# A nanobody against a plant WD-40 repeat protein

The target is a flowering-plant WD-40 repeat protein related to the small nuclear ribonucleoprotein Prp4p, possibly just one domain of it.

Target sequence: MKTKYCGVLGVSFSPNKYHLVTGGEDNTCRVWDLRKKKSLYTIPAHSKLISQVKFEPQEGYFLVTASSDMTSKVWSGRDFKPVKTLSGHEAKVNSLDISEDAQYIVTVSHDWTIKLWRGSSNGGEDRMDMD

Its site combines strand residues, including Phe62, Val74, Val83 and Ile105, with loops bearing Glu56, Glu59, Tyr61, Arg78 and Arg118.

Starting nanobody: QVQLVESGGGSVQAGGSLRLSCAASGSISSFNYKAWFRQAPGKGREGVAVIYDRTKYTDAVKGRFTISQDNAKNTLYLQMNSLKPEDTAMYYCAATSEFILLGLLFNAEQYQYWGQGTQVTVSS

Numbering is sequential along each chain, with no antibody scheme, and every substitution is in the binder. All structures and binding changes come from a model's prediction of each interface, not from measurement.

## CDR3 and the target surface

Q: What happens with leucine 102 to serine, asparagine 107 to glutamine and glutamate 109 to aspartate?

A: This mutant is predicted to bind better and becomes the best design so far. Leu102 lay against the target's Glu56, Glu59 and Tyr61; serine keeps Tyr61 and hydrogen-bonds to Glu56, plausibly suiting that acidic neighborhood better. Asp109 gains a salt bridge to target Arg118, which position 107 still only grazes. Binder Arg54 stops packing against target Glu59. No substitution can be credited alone.

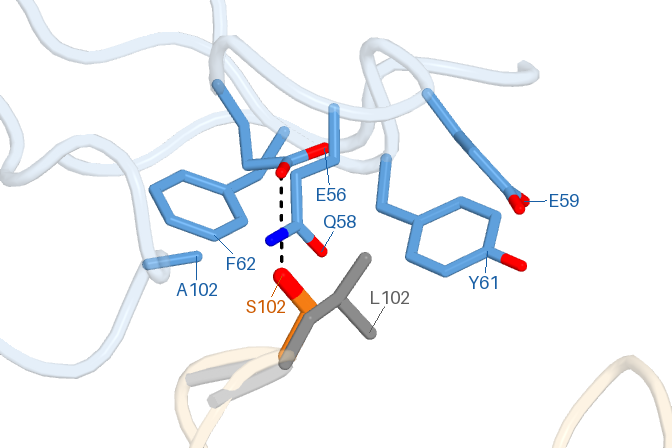
Leucine 102 to serine near Glu56 and Tyr61, with the old side chain gray, the new one orange and target residues blue. Throughout, dashed lines are the polar contacts of just the one model drawn; a bond that most other predictions lack is treated as absent in the text.

Q: How do glutamate 98 to tryptophan and serine 102 to isoleucine fare?

A: They are expected to hurt badly, and the model cannot place the binder reliably. Neither hydrophobic replacement can reproduce the earlier polar link: Glu98's salt bridge to target Lys84, or Ser102's hydrogen bond to target Glu56.

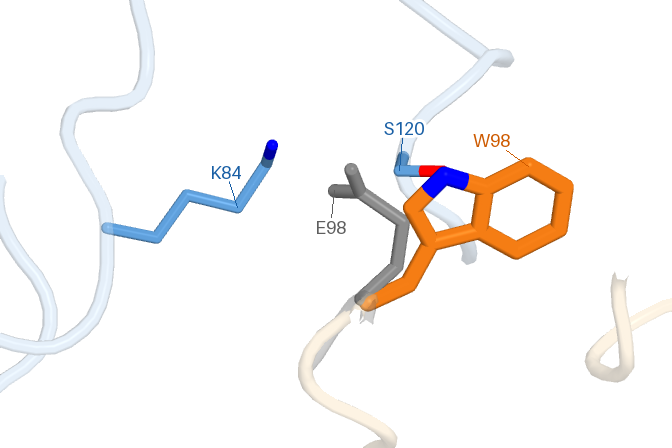
Glutamate 98 to tryptophan near target Lys84.

Q: What about serine 102 to glycine with glycine 103 to threonine?

A: The calculation strongly disfavors them, leaving the pose uncertain. Position 102 loses its hydroxyl. Gly103 made a backbone hydrogen bond to target Ala102, and a branched side chain may obstruct that close approach.

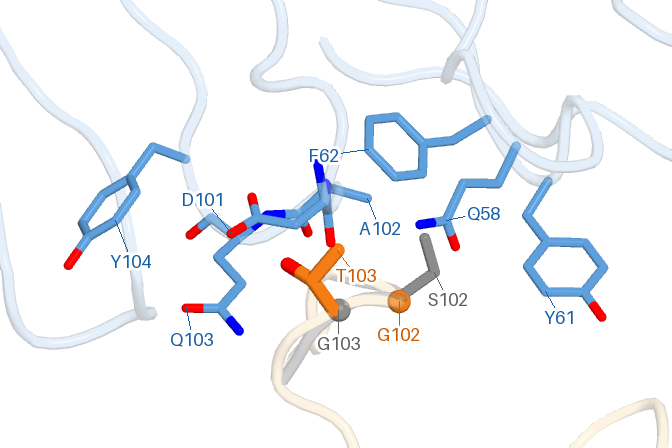
Serine 102 to glycine and glycine 103 to threonine near target Tyr61 and Ala102.

Q: What follows from phenylalanine 99 to tyrosine, leucine 104 to phenylalanine and aspartate 109 to serine?

A: The modelled interaction gets much weaker, with no dependable pose. Phe99 rested on the target's Phe62, Val74 and Val83, a greasy patch where a hydroxyl may be costly. Leu104, against target Gln103 and Arg118, grows bulkier, and position 109 loses the charge that paired with Arg118.

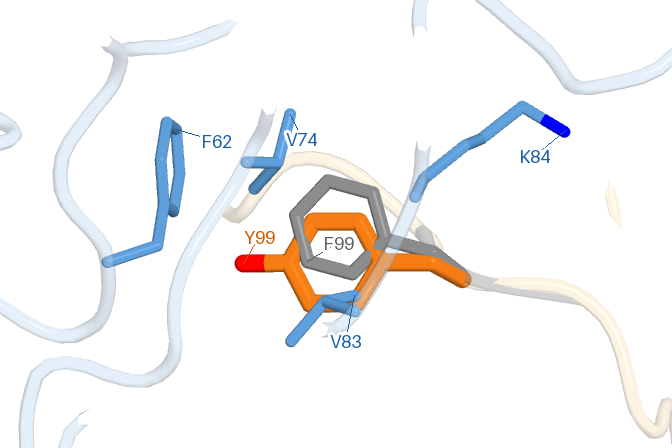
Phenylalanine 99 to tyrosine near target Phe62, Val74 and Val83.

## CDR2 and the hydrophobic patch

Q: What comes of tyrosine 52 to glutamine, lysine 56 to isoleucine and leucine 101 to isoleucine?

A: Predicted binding is far worse, and no clear pose emerges. Tyr52 only brushed target Tyr61, but Lys56 hydrogen-bonded to it and paired with target Glu59, neither possible for isoleucine. Leu101 nestled among the target's Phe62, Gln103, Tyr104, Ile105 and Arg118, where even moving a branch might spoil the fit.

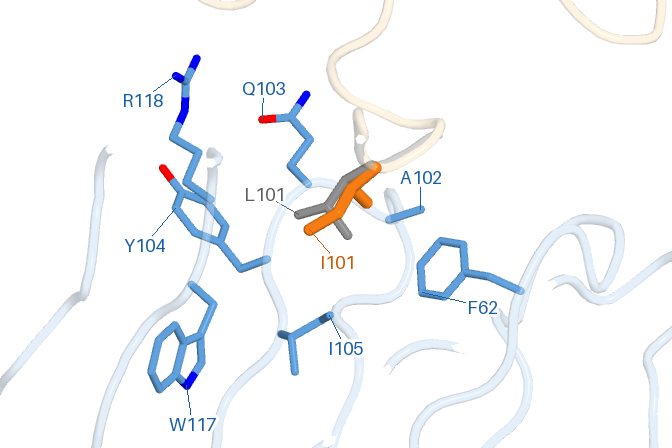
Leucine 101 to isoleucine near target Phe62, Tyr104 and Ile105.

Q: How does the model treat phenylalanine 99 to valine with glutamine 110 to aspartate?

A: They are computed to be very unfavorable, with placement unresolved. Valine is probably too short to cover the ring's hydrophobic patch. Gln110 merely skimmed target Arg118 and Gly119, so its part is unclear.

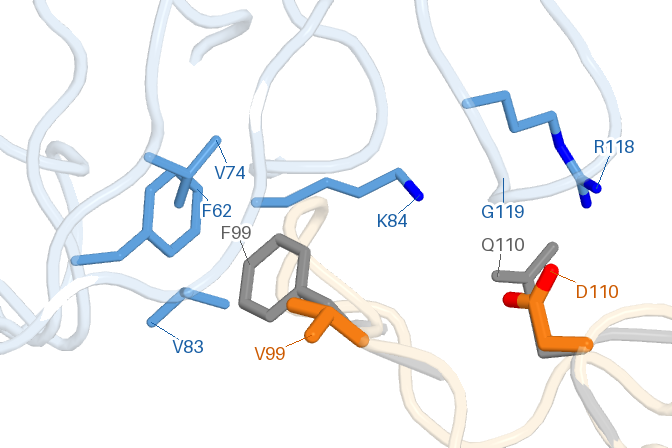
Phenylalanine 99 to valine and glutamine 110 to aspartate near target Phe62, Val83 and Arg118.

Q: And aspartate 53 to glutamate with leucine 104 to phenylalanine?

A: This mutant is predicted to bind much worse and has no trustworthy pose. Asp53 formed a salt bridge with target Arg78; glutamate keeps the charge but reaches farther. That extra length, or a ring crowding target Gln103 and Arg118, could be responsible.

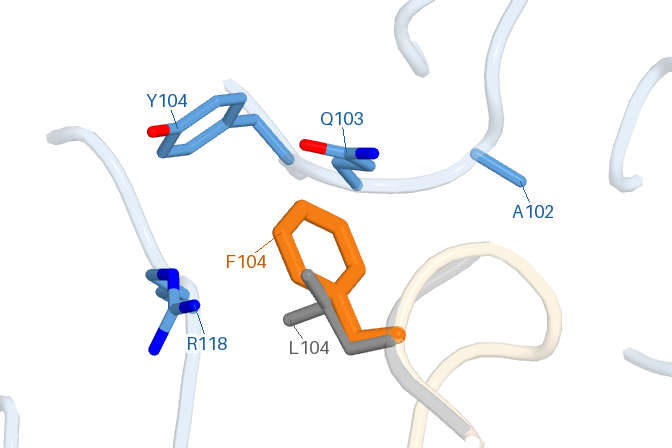
Leucine 104 to phenylalanine near target Gln103 and Arg118.

Q: What is the effect of phenylalanine 99 to isoleucine, leucine 101 to histidine and serine 102 to phenylalanine?

A: The calculation heavily disfavors them and settles on no pose. Both binder residues packed against target Phe62 change, one shrinking and one turning polar, while a ring replaces the hydroxyl bonded to target Glu56.

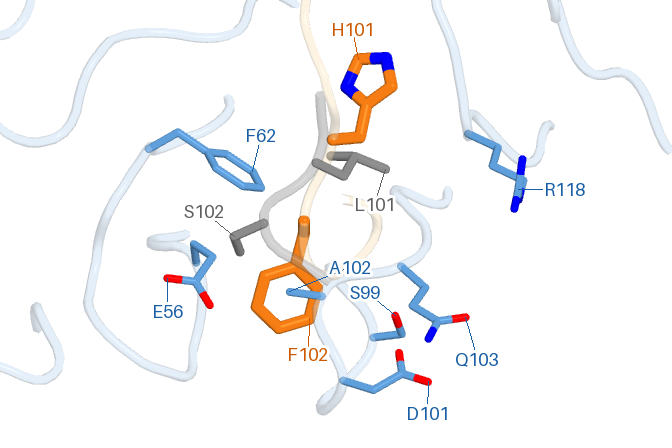
Leucine 101 to histidine and serine 102 to phenylalanine near target Glu56 and Phe62.

Q: How do leucine 101 to phenylalanine and serine 102 to threonine perform?

A: The modelled interaction weakens sharply. Phe101 keeps the target's Phe62, Ile105 and Arg118 and reaches Trp117, but loses Gln103 and Tyr104. Thr102 touches target Glu56 without the hydrogen bond and leaves Tyr61. Shape seems to matter here, even when the chemistry stays similar.

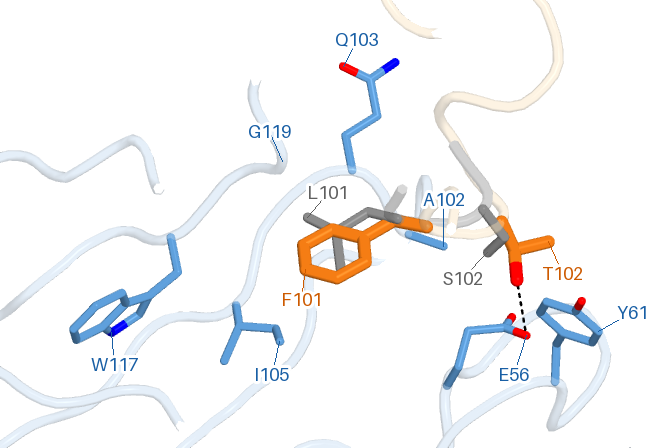
Leucine 101 to phenylalanine and serine 102 to threonine near target Glu56, Ile105 and Trp117.

Q: What about aspartate 53 to arginine with leucine 101 to tryptophan?

A: A large loss in binding is expected, and the pose is unreliable. Arginine puts a like charge where Asp53 paired with target Arg78, and tryptophan may overfill Leu101's niche.

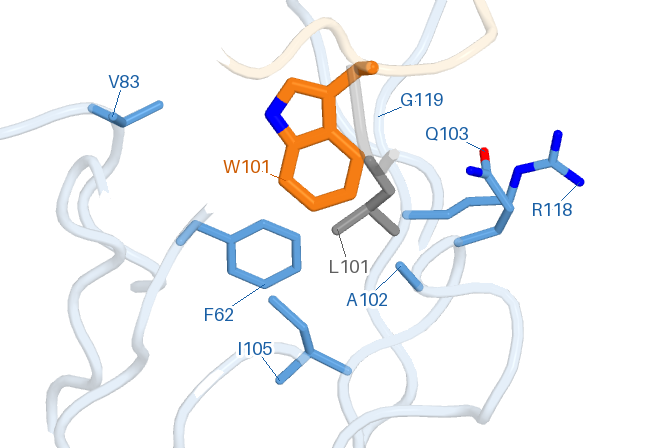
Leucine 101 to tryptophan near target Phe62, Ile105 and Arg118.

## Around the target's Tyr61 and Arg118

Q: What happens with tyrosine 52 to phenylalanine and glutamine 110 to histidine?

A: The pair is favored by the calculation and carried forward. Phe52 packs against target Tyr61, which tyrosine only grazed, perhaps because the ring settles closer without its hydroxyl. His110 stays peripheral, brushing the target's Arg118, Gly119 and now Asp126.

Neighbors shift too: binder Asp53 hydrogen-bonds to target Ser76, and binder Arg54 to the backbone of target Glu59 and Gly60. Salt bridges from binder Arg54 and Lys56 to Glu59, and from Asp109 to Arg118, disappear, so they appear dispensable.

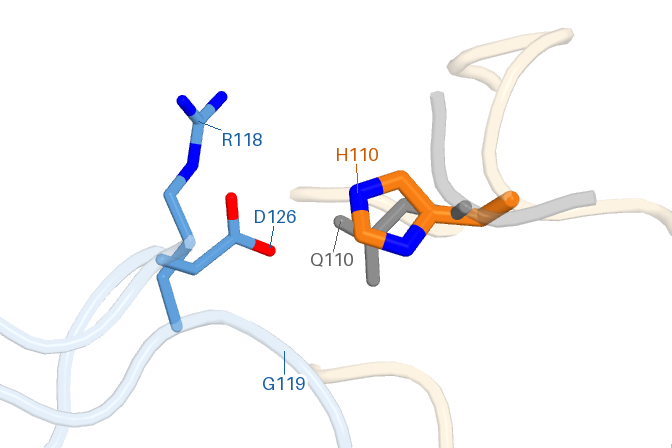
Glutamine 110 to histidine near target Arg118, Gly119 and Asp126.

Q: What follows from aspartate 53 to asparagine with leucine 104 to glycine?

A: Binding is predicted to be far worse, with no convincing pose. Asp53, bonded to target Ser76 and lying against Arg78, loses its charge. Glycine removes the packing on target Gln103 and Arg118 and may loosen the loop.

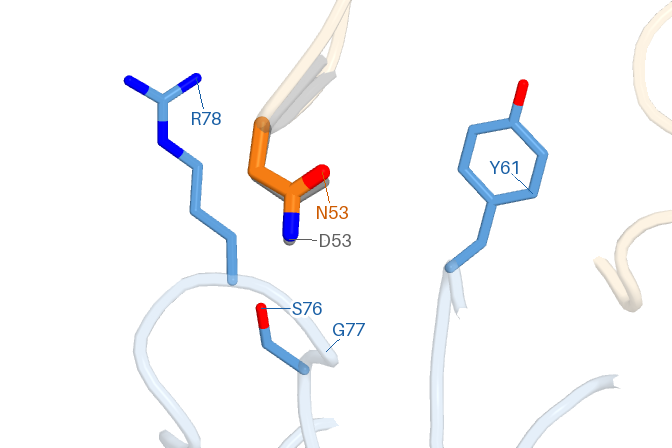
Aspartate 53 to asparagine near target Ser76 and Arg78.

Q: How do serine 102 to tyrosine and glycine 103 to leucine fare?

A: They are computed to be highly unfavorable, and placement is uncertain. Two small residues become bulky, which probably keeps the loop from hydrogen-bonding to target Glu56 and Ala102.

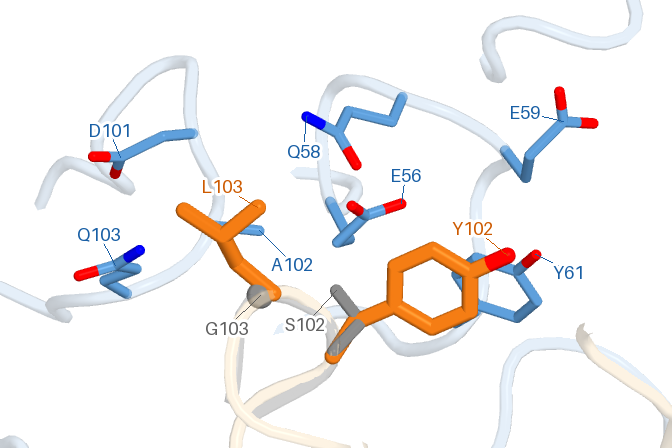
Serine 102 to tyrosine and glycine 103 to leucine near target Glu56, Tyr61 and Ala102.

Q: And phenylalanine 52 to tyrosine, isoleucine 100 to glycine and serine 102 to tyrosine?

A: The modelled interaction gets far weaker and lacks a clear pose. The hydroxyl returns beside target Tyr61, and a large ring may crowd target Glu56. Ile100 had no lasting target contact, though glycine could make CDR3 floppier.

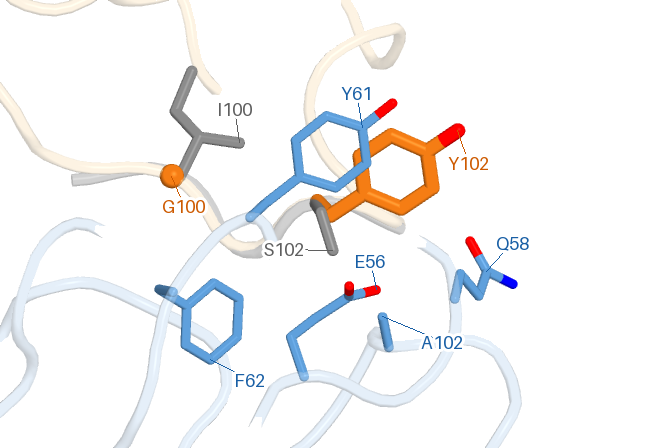
Isoleucine 100 to glycine and serine 102 to tyrosine near target Glu56, Tyr61 and Phe62.

## Across the three CDRs

Q: What comes of asparagine 32 to arginine with phenylalanine 106 to leucine?

A: They are expected to help, and this mutant becomes the best design so far. Asn32 in CDR1 made no stable contact, whereas arginine's long side chain reaches target Val83, possibly extending coverage of the hydrophobic patch. Position 106 has no steady contact before or after, so contacts cannot explain any contribution it makes.

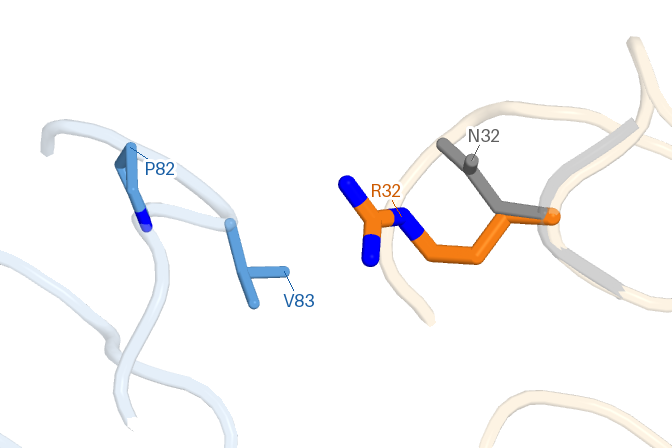
Asparagine 32 to arginine near target Pro82 and Val83.

Q: What about arginine 54 to leucine, threonine 55 to glutamate and glutamate 98 to tryptophan?

A: The calculation strongly disfavors them, giving no reliable pose. Leucine lacks the donors Arg54 offered the backbone of target Glu59 and Gly60. Thr55 only skimmed target Tyr61, but its replacement brings negative charge toward an acidic loop. Tryptophan again cannot pair with target Lys84.

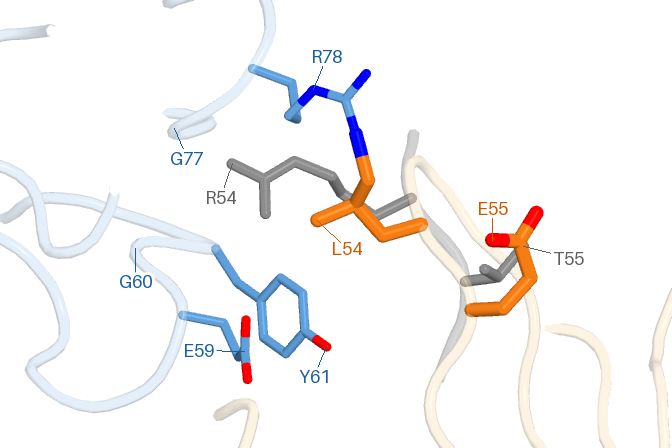
Arginine 54 to leucine and threonine 55 to glutamate near target Glu59, Gly60 and Tyr61.

Q: How do phenylalanine 52 to tyrosine, serine 102 to threonine and leucine 104 to phenylalanine perform?

A: This mutant is predicted to bind much worse, with its pose in doubt. Each substitution enlarges a residue already packed on the target, at Tyr61, Glu56 and Gln103 respectively, so crowding is plausible.

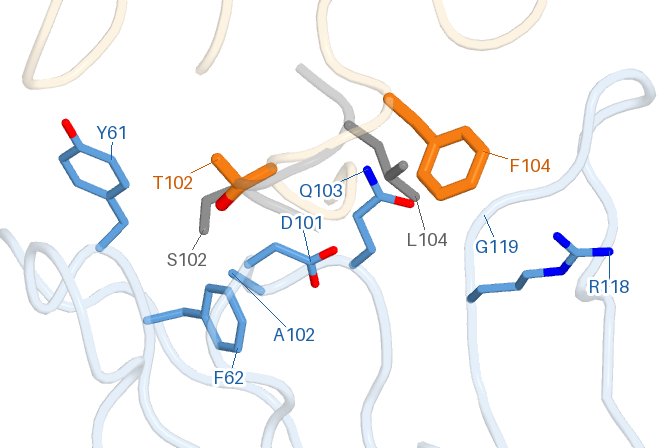
Serine 102 to threonine and leucine 104 to phenylalanine near target Tyr61, Gln103 and Arg118.

Q: What happens with phenylalanine 52 to tryptophan, arginine 54 to threonine and phenylalanine 99 to tyrosine?

A: They are expected to hurt greatly, and the model finds no dependable placement. A larger ring must fit against target Tyr61, threonine probably falls short of the backbone Arg54 reached, and Phe99's largely nonpolar site again faces a hydroxyl.

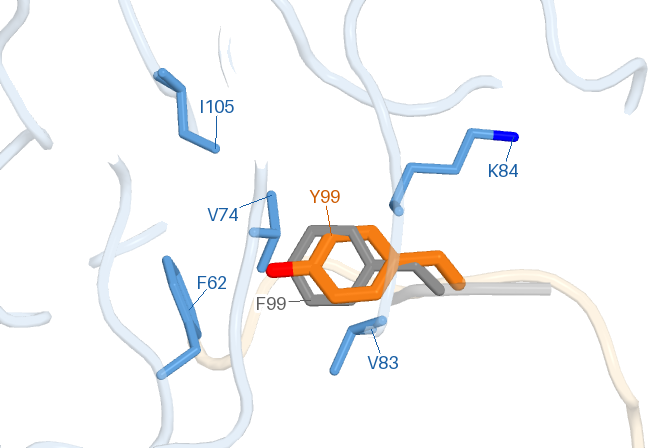
Phenylalanine 99 to tyrosine near target Phe62, Val74 and Val83.

## The whole interface

The best design overall is the mutant that introduces Arg32 and Leu106, retaining Phe52, Ser102, Gln107, Asp109 and His110. It is predicted to bind far better than the start, with a moderately confident interface.

Final nanobody: QVQLVESGGGSVQAGGSLRLSCAASGSISSFRYKAWFRQAPGKGREGVAVIFDRTKYTDAVKGRFTISQDNAKNTLYLQMNSLKPEDTAMYYCAATSEFILSGLLLQADHYQYWGQGTQVTVSS

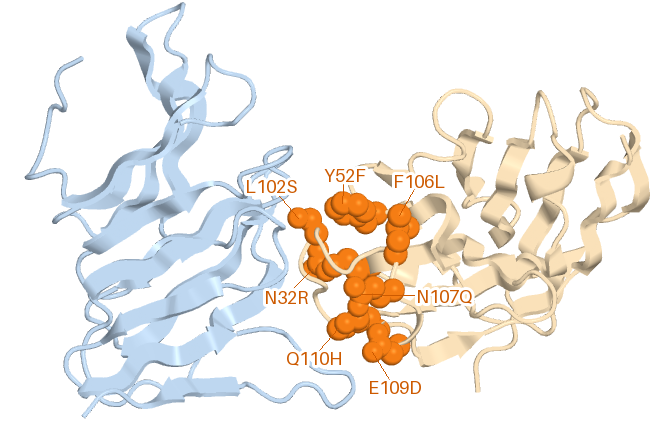
The final complex, with the target pale blue, the binder pale orange and side chains that differ from the start as orange spheres.

Because substitutions always come in groups, individual preferences are inferences. In CDR3, the predictions favor phenylalanine at 99 on the target's Phe62, Val74 and Val83, and leucines at 101 and 104 against its Ile105 and Gln103 region. They favor a small hydroxyl, serine, at 102 for target Glu56, glycine at 103 for backbone pairing with target Ala102, and an acid at 98 for target Lys84.

Elsewhere, they favor phenylalanine at 52 against target Tyr61, aspartate at 53 by target Ser76 and Arg78, arginine at 54 for the backbone of target Glu59 and Gly60, and a long side chain at 32 reaching target Val83.

The predictions argue against adding bulk at binder positions 101 through 104, shrinking Phe99 or making it polar, and removing the charges at 53, 54 and 98.